# Mutating a minibinder against a WYL domain-containing protein

Target, a WYL domain-containing protein: MDRIKSICIEEELCQSHDGSLEQILKQMLSYKKLYNVILRAEKGETYNSIKNRYSLGFLEETDLGSKMEIEFQTDSFEILSKQLIEYGSGIEIVQPDELKCITRKHLAQITNHCLNLI

Starting minibinder: SNRRENVAALIVLQDAVDEIIASGDYARGPPELYEAASQYVDRRIAGEPILRKRGQRILREFRRLLKKAN

Predicted structure:
């Protein structure tokens, strides 16, 4: 009885912080669905806003002259598509096609709603 | 390469910190967990300076939360 209690206490005290956290993060990663997105943004205010807003998932960028091409990871196309609409013609969605479709649907819904208000 | 995996790990770490902030339960992040997260960031992304800076920013926020718990 006492040996079993001692073993359990000793295991808790000897638990590696690094190993334990890594296991937790790996489990969270296995449930987390992340998507890769490529945008083209006009240099200036639009690019600066995009870079700042999506800096956590930022992977890579390429200077195309008047525009920047930015690749990043995101966890929600629903949220991202609504945020991207605010930039109007200042952004282009290069990929994925699913994000293009969702963004077009949201824009159509907004347009149709506004027309019905008139 | 491991860049996409390292970025995903940082997103997950930031989500954990954000959850602690949103819940207001600062006791969920003990100092031992902070040290383990620091070692994880240092080892996992040591070869990518930009990602290490990003990880260190998340860890500074985490440390700030631990100070509030004390």
């Amino acid at each position: 009885m006492d040996r079993i209690k001692s073993i359990c206490i000793e295991e808790e005290l000897c638990q590696s912080h690094d190993g334990s956290l890594e296991q937790i993060l790996k489990q969270m990663l296995s449930y987390k669905k992340l998507y890769n997105v490529i945008l083209r943004a006009e240099k200036g205010e639009t690019y600066n806003s995009i870079k700042n807003r999506y800096s956590l998932g930022f992977l890579e960028e390429t200077d195309l002259g008047s525009k920047m091409e930015i690749e990043f990871q995101t966890d929600s196309f629903e949220i991202l598509s609504k945020q991207l609409i605010e930039y109007g013609s200042g952004i282009e969605i290069v990929q994925p096609d699913e994000l293009k479709c969702i963004t077009r649907k949201h824009l159509a819904q907004i347009t149709n709603h506004c027309l019905n208000l008139i | 390469s491991n860049r996409r995996e390292n970025v995903a790990a940082l997103i997950v770490l930031q989500d954990a910190v954000d959850e602690i902030i949103a819940s207001g339960d600062y006791a969920r992040g003990p100092p031992e967990l902070y040290e383990a997260a620091s070692q994880y960031v240092d080892r996992r992304i040591a070869g990518e300076p930009i990602l290490r800076k990003r990880g260190q920013r998340i860890l500074r926020e985490f440390r700030r939360l631990l100070k509030k718990a004390n």

All structures and binding effects here were computed, not measured, and would need confirming by experiment.

## 1. I11D

Binder I11, in helix 1, packed against target L34, L56 and G57. The predicted change in binding for I11D was a large decrease. The mutant could not be placed reliably, probably because aspartate brought a charge into a nonpolar patch, where shedding water is costly.

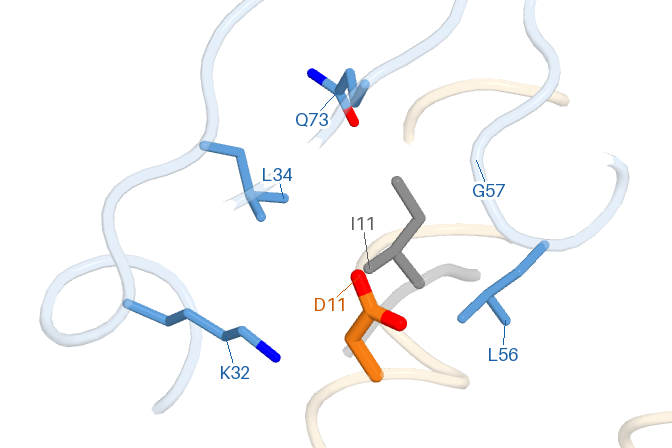
I11D near target L34, L56 and G57, with the old side chain gray, the new one orange and target residues blue. Dashes in these pictures mark polar contacts in a single prediction; some don't hold up in repeat predictions, and the text doesn't count them.

## 2. R43V

Binder R43, in helix 2, only grazed target E22. The R43V form was predicted to perform worse than the starting design. Its position on the target was uncertain. Valine may have cost a loose electrostatic attraction, and its β-branched side chain also suits helices less well.

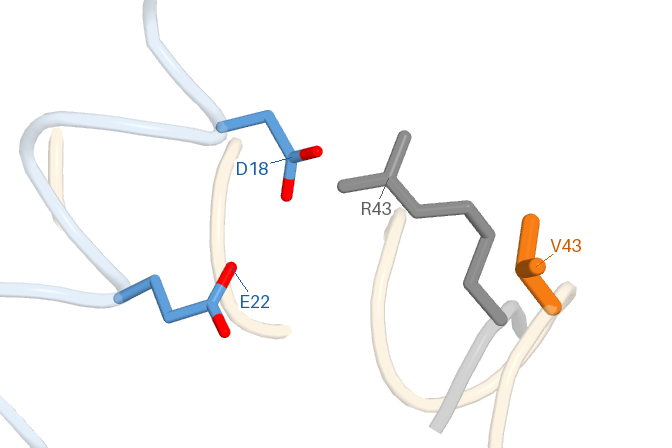
R43V laid onto the earlier pose, with target D18 and E22.

## 3. A8F

Binder A8, in helix 1, lightly touched target L29, L34 and Q73. For A8F, computed affinity declined sharply. No dependable complex emerged, suggesting that the space around alanine was too tight for an aromatic ring.

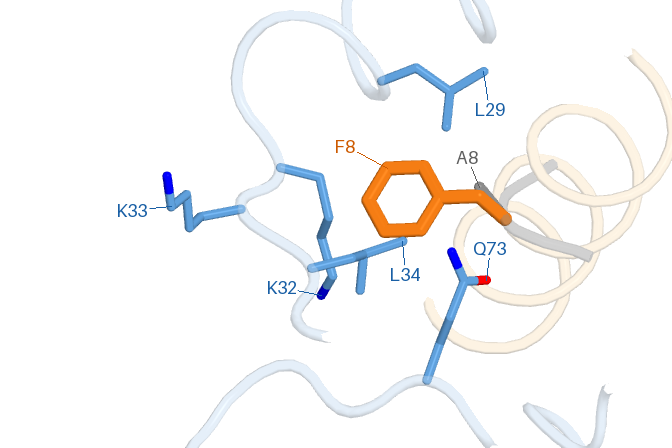
A8F laid onto the earlier pose, near target L29, L34 and Q73.

## 4. R43T

Threonine replaced binder R43, the helix 2 arginine that brushed target E22. Bearing R43T, the binder was predicted to bind far less strongly than the starting design. No clear binding mode was found. Polar threonine and nonpolar valine had both fared poorly, pointing to the lost charge and reach, or to their shared β-branching.

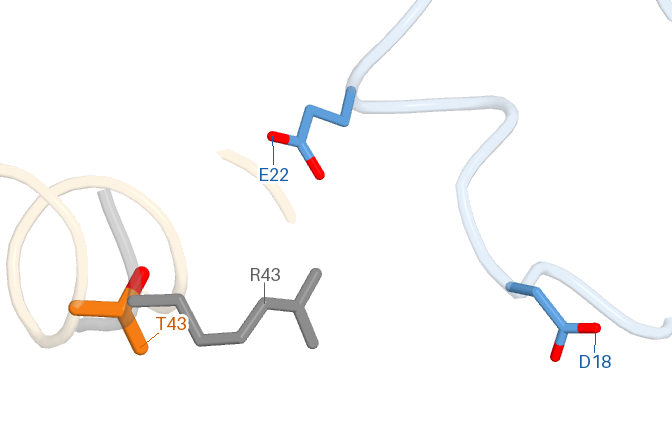
R43T with target D18 and E22.

## 5. A9I, D15S, A16R

In binder helix 1, A9 grazed target L29, D15 formed a salt bridge with target K32 near the like-charged target D75, and A16 had no steady partner. The predicted change in binding was negligible, so the starting design was kept.

I9 packed against target L29, S15 hydrogen-bonded to target K32, and R16 found no partner. The binder shifted, bringing I11 onto target D75 and L33 onto target M28, but losing contacts with target L21, E22 and F58. Gains and losses may have cancelled.

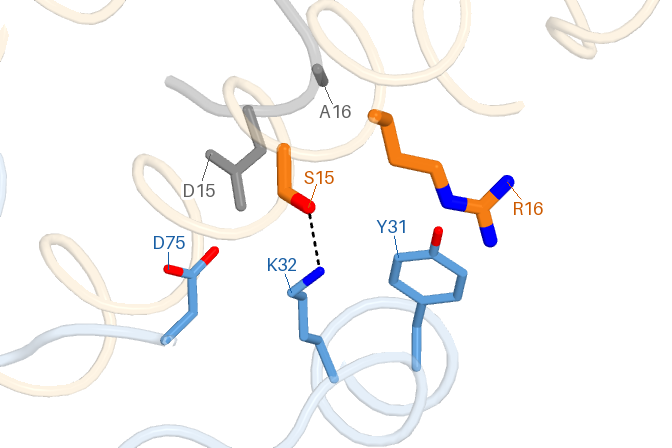
D15S and A16R with target Y31, K32 and D75.

## 6. V12I

Binder V12, in helix 1, sat against target L25, M28 and L29. In the model, the V12I form performed far worse than the starting design. It had no reliable placement. Isoleucine adds just one carbon, so valine probably already filled the available room.

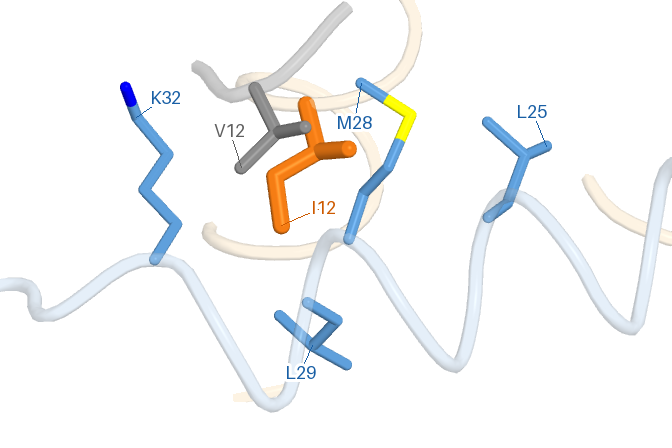
V12I with target L25, M28, L29 and K32.

## 7. A9I, S38K, Y40F

Binder A9 lightly touched target L29. In helix 2, S38 had no steady contact, while Y40 lay against target E22 and L25. Predicted affinity improved, and this mutant became the best design so far, with all three mutations carried forward.

I9 and F40 both packed against target L25. The pose shifted, adding contacts from binder A8, L33 and A36 to target L29, M28 and L25, respectively. Fuller nonpolar coverage of this target helix was the likely benefit, though no single mutation could be credited.

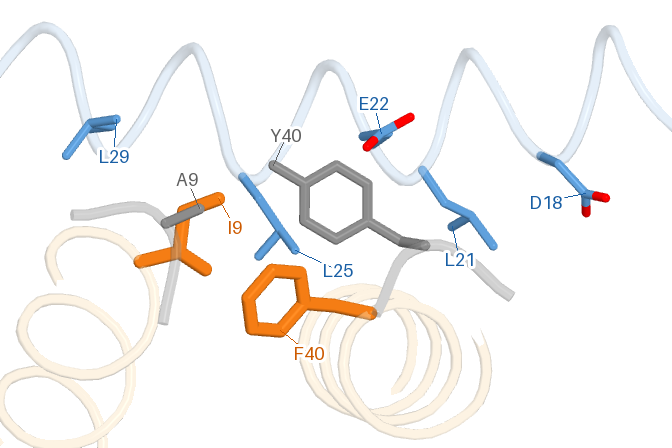
Y40F and A9I near target L21, E22, L25 and L29.

## 8. E5H, A8V, D15T

In binder helix 1, E5 and D15 formed salt bridges with target K26 and K32. A8 touched target L29 and made a backbone hydrogen bond to target Q73. With these mutations, the binder was expected to bind less strongly than the best design so far.

The pose moved: H5 met target S16, V8 met target E12, and T15 lay against target L29 and K32. Binder I9 left target L25, and V12 left target M28 and K32. Losing both salt bridges while enlarging position 8 may have displaced the helix.

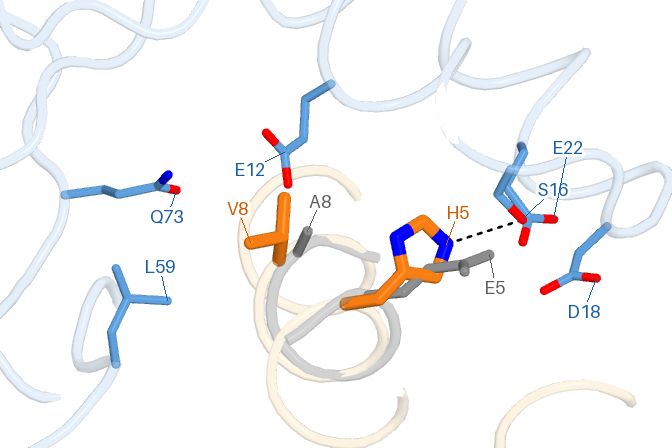
E5H and A8V near target E12, S16 and Q73, with the old binder laid onto the new pose.

## 9. V7Q, Q14Y, L33F

In binder helix 1, V7 rested on target G57 and L59, and Q14 on target L56. L33, in helix 2, touched target M28. The computed effect was a large decrease in binding. The complex was too uncertain to interpret. A polar amide at nonpolar position 7, or crowding by either new ring, could have been responsible.

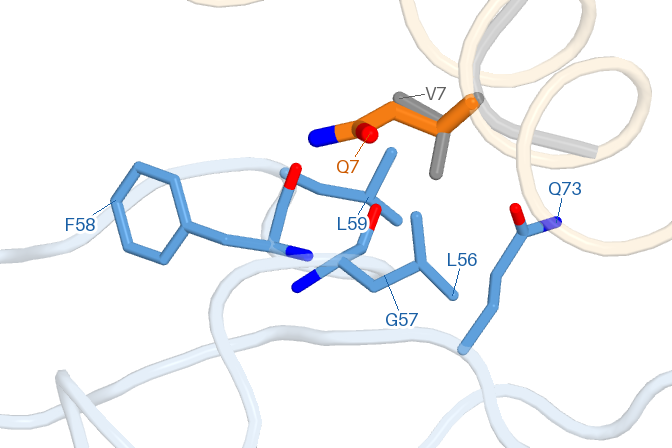
V7Q laid onto the earlier pose, near target G57, F58 and L59.

## 10. R4S, I9A, R54N

Binder R4, in helix 1, lay on target L59 and paired with target E71, while I9 touched target L25. R54, in helix 3, hydrogen-bonded to the backbone of target S55, L56 and F58. This form was predicted to perform far worse than the best design so far. It found no convincing pose, plausibly because shorter side chains weakened several anchors at once.

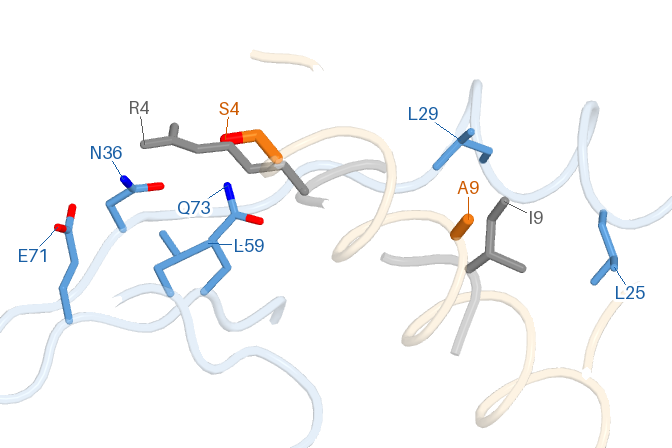
R4S and I9A near target L25, L59 and E71.

## 11. L33I, A36M, R54Q

In binder helix 2, L33 touched target M28, and A36 touched target L21 and L25. R54 held the target loop from S55 to F58. Modelled affinity fell steeply, and no trustworthy contacts could be assigned. Branching at 33 or bulk at 36 may have disturbed packing, and neutral glutamine may have been a poor substitute for arginine's hydrogen-bond donors.

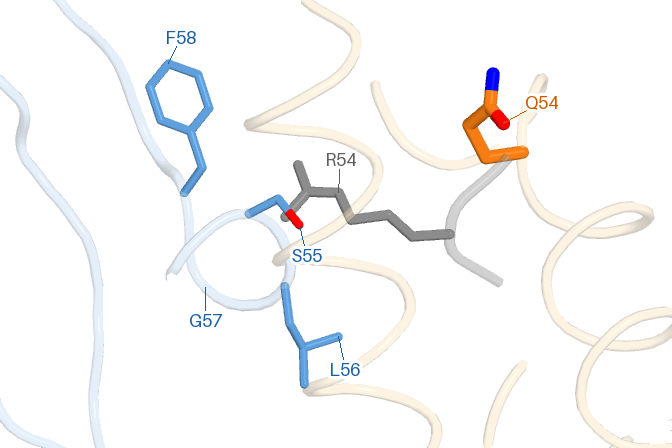
R54Q laid onto the earlier pose, with target S55 through F58.

## 12. I9A, D15E, F62Y

Binder I9 touched target L25, D15 paired with target K32, and F62, in helix 3, had no steady target contact. Carrying these mutations, the binder was predicted to bind much less strongly. Its placement was unresolved. Trimming I9 probably removed useful packing, although the longer acid or the added hydroxyl could also have mattered.

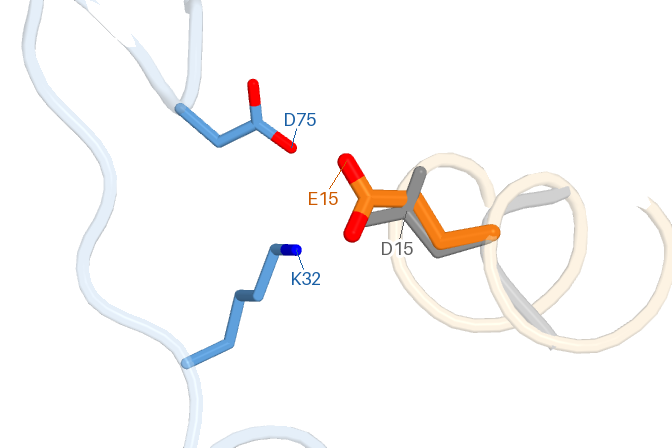
D15E laid onto the earlier pose, with target K32 and D75.

## 13. I11E, L33F, R43V

Binder I11 contacted target L34, L56, G57 and Q73, and L33 touched target M28. In the best design so far, R43 formed a salt bridge with target D18. The predicted result was a large loss of binding, with no credible complex. This echoed the single mutants I11D and R43V, leaving the share of L33F unknown.

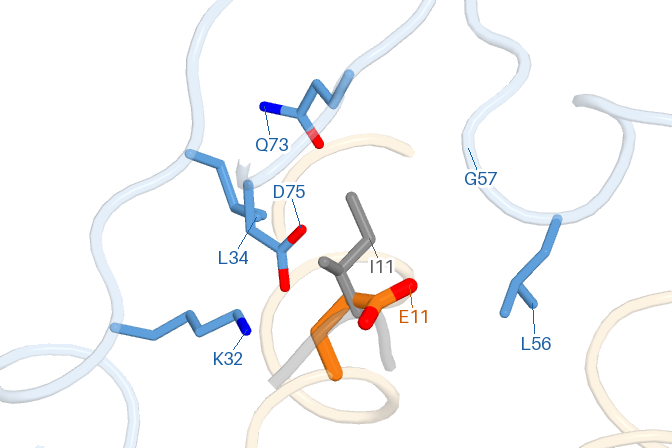
I11E near target L34, L56, Q73 and D75.

## 14. A8K, I11K, E32K

Binder A8 lay against target L29, I11 occupied the patch around target L34 and L56, and E32, in helix 2, brushed target L21. The triple-lysine form performed far worse in the prediction than the best design so far. It could not be positioned with confidence. Position 11 seemed to disfavor charge of either sign, though crowding at 8 could equally have explained this result.

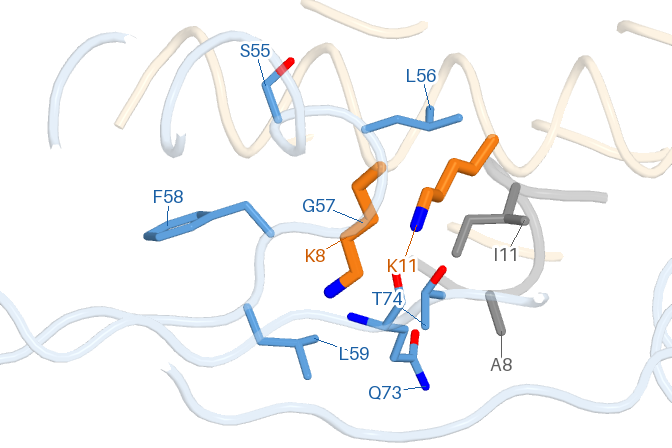
I11K and A8K laid onto the earlier pose, near target L56, G57 and Q73.

## 15. D15S, R54E, F62Y

Binder D15 paired with target K32, R54 bonded to the target loop around L56, and F62 had no lasting target partner. Predicted affinity dropped sharply, and the binding mode was unclear. D15S had appeared in the neutral mutant 5, so suspicion fell on R54E: a carboxylate cannot donate hydrogen bonds to backbone carbonyls. It was not tested alone, however.

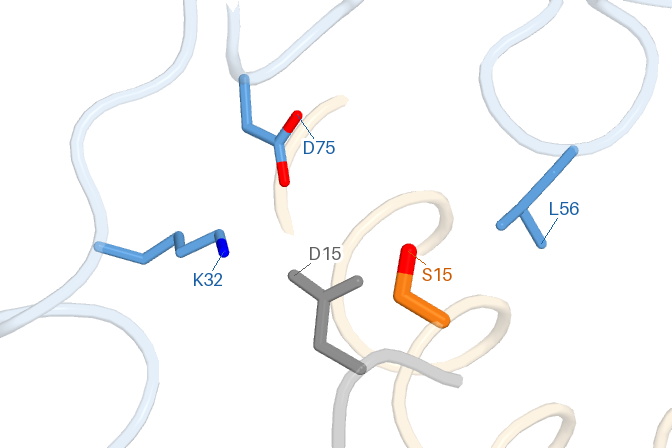
D15S laid onto the earlier pose, with target K32, L56 and D75.

## 16. V12I, R43K, R54Y

Binder V12 nestled against target M28, L29 and K32, R43 paired with target D18, and R54 held the backbone of target S55, L56 and F58. So mutated, the binder was expected to bind far more weakly. No reliable structure of the complex resulted. V12I alone had been damaging earlier and may have sufficed, so neither arginine replacement could be judged.

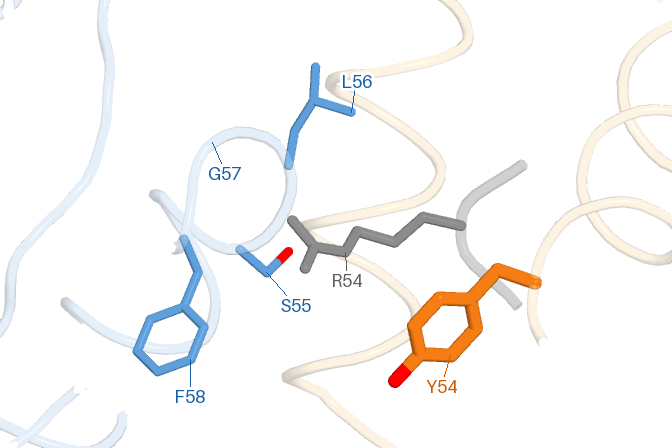
R54Y laid onto the earlier pose, with target S55 through F58.

## 17. I50D

Binder I50, in helix 3, made no steady contact with the target. The predicted change in binding for I50D was an increase, and this mutant became the best design so far.

D50 had no steady target contact either. Elsewhere, binder R4 gained a backbone hydrogen bond to target Q73, and R54 settled against target F58. The effect was presumably indirect, as contacts at position 50 did not explain it.

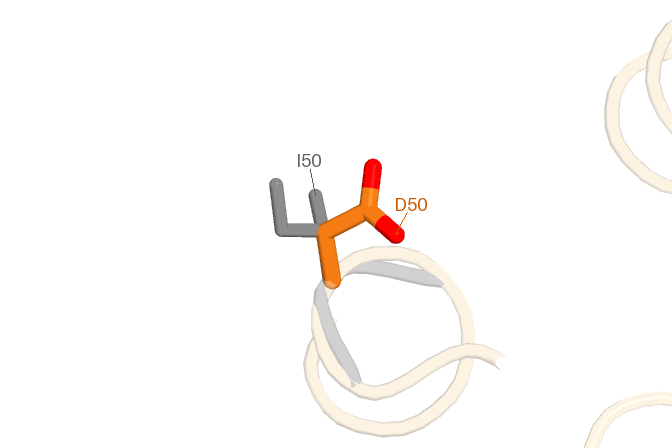
I50D with the old binder laid onto the new pose and no target residue close enough to draw.

## 18. L10I, R28K, Q39E

Binder L10, in helix 1, skimmed target L56, loop residue R28 paired with target D2, and Q39, in helix 2, touched target L21. This form was predicted to perform on a par with the best design so far and was not kept.

I10 packed against target L56, but K28 lost the salt bridge, E39 sat near the like-charged target D18, and R54 no longer packed against target F58. Better packing at 10 may have offset these costs, or these contacts may have mattered little.

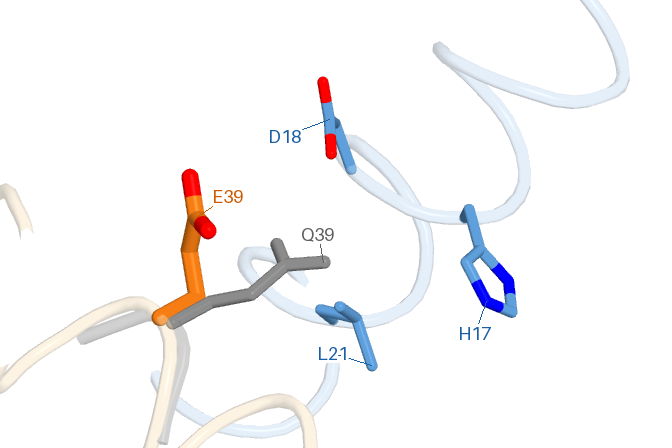
Q39E with target H17, D18 and L21.

## 19. I9S

Binder I9, in helix 1, rested on target L25. For I9S, computed affinity declined. S9 only grazed target L29, binder L33 and A36 lost their packing against target M28 and L25, and R4 lost its bond to target Q73. This single mutation suggested that a sizeable nonpolar side chain at 9 also helped seat helix 2.

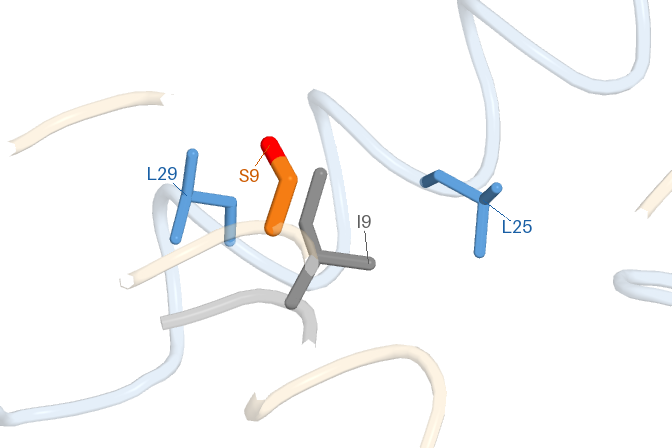
I9S with target L25 and L29.

## What the predictions favored

The best design overall was mutant 17, carrying A9I, S38K, Y40F and I50D. It was predicted to bind far better than the starting design, with a confidently modelled interface.

Final sequence: SNRRENVAILIVLQDAVDEIIASGDYARGPPELYEAAKQFVDRRIAGEPDLRKRGQRILREFRRLLKKAN

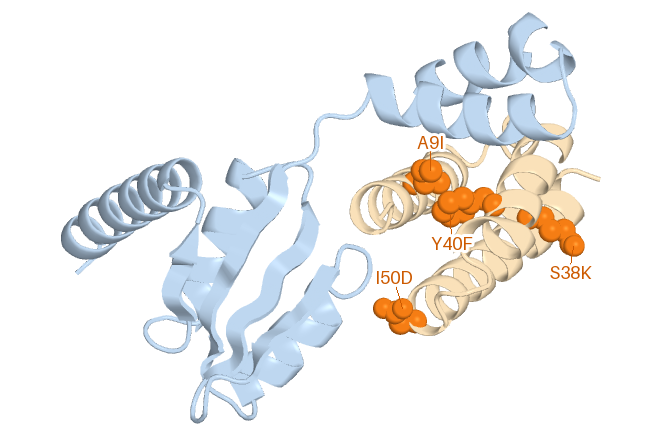
The final complex, with the target pale blue, the binder pale orange and side chains that differ from the start as orange spheres.

The predictions favored a closely fitted nonpolar center. Binder V7 and I11 covered the target surface around L34, L56, G57 and L59. Binder A8, I9, V12, L33, A36 and F40 covered the target helix bearing L21, L25, M28 and L29. Single mutants supported a small residue at 8, isoleucine at 9 and 11, and valine at 12.

Around that center, the favored design paired binder R4, E5, D15 and R43 with target E71, K26, K32 and D18, respectively, while R54 hydrogen-bonded to the target loop backbone. Of these, only R43 was mutated alone, though every mutant lacking R54 fared far worse.

The predictions argued against charge at 11, extra bulk at 8 or 12, small side chains at 9, and short β-branched residues in place of arginine at 43.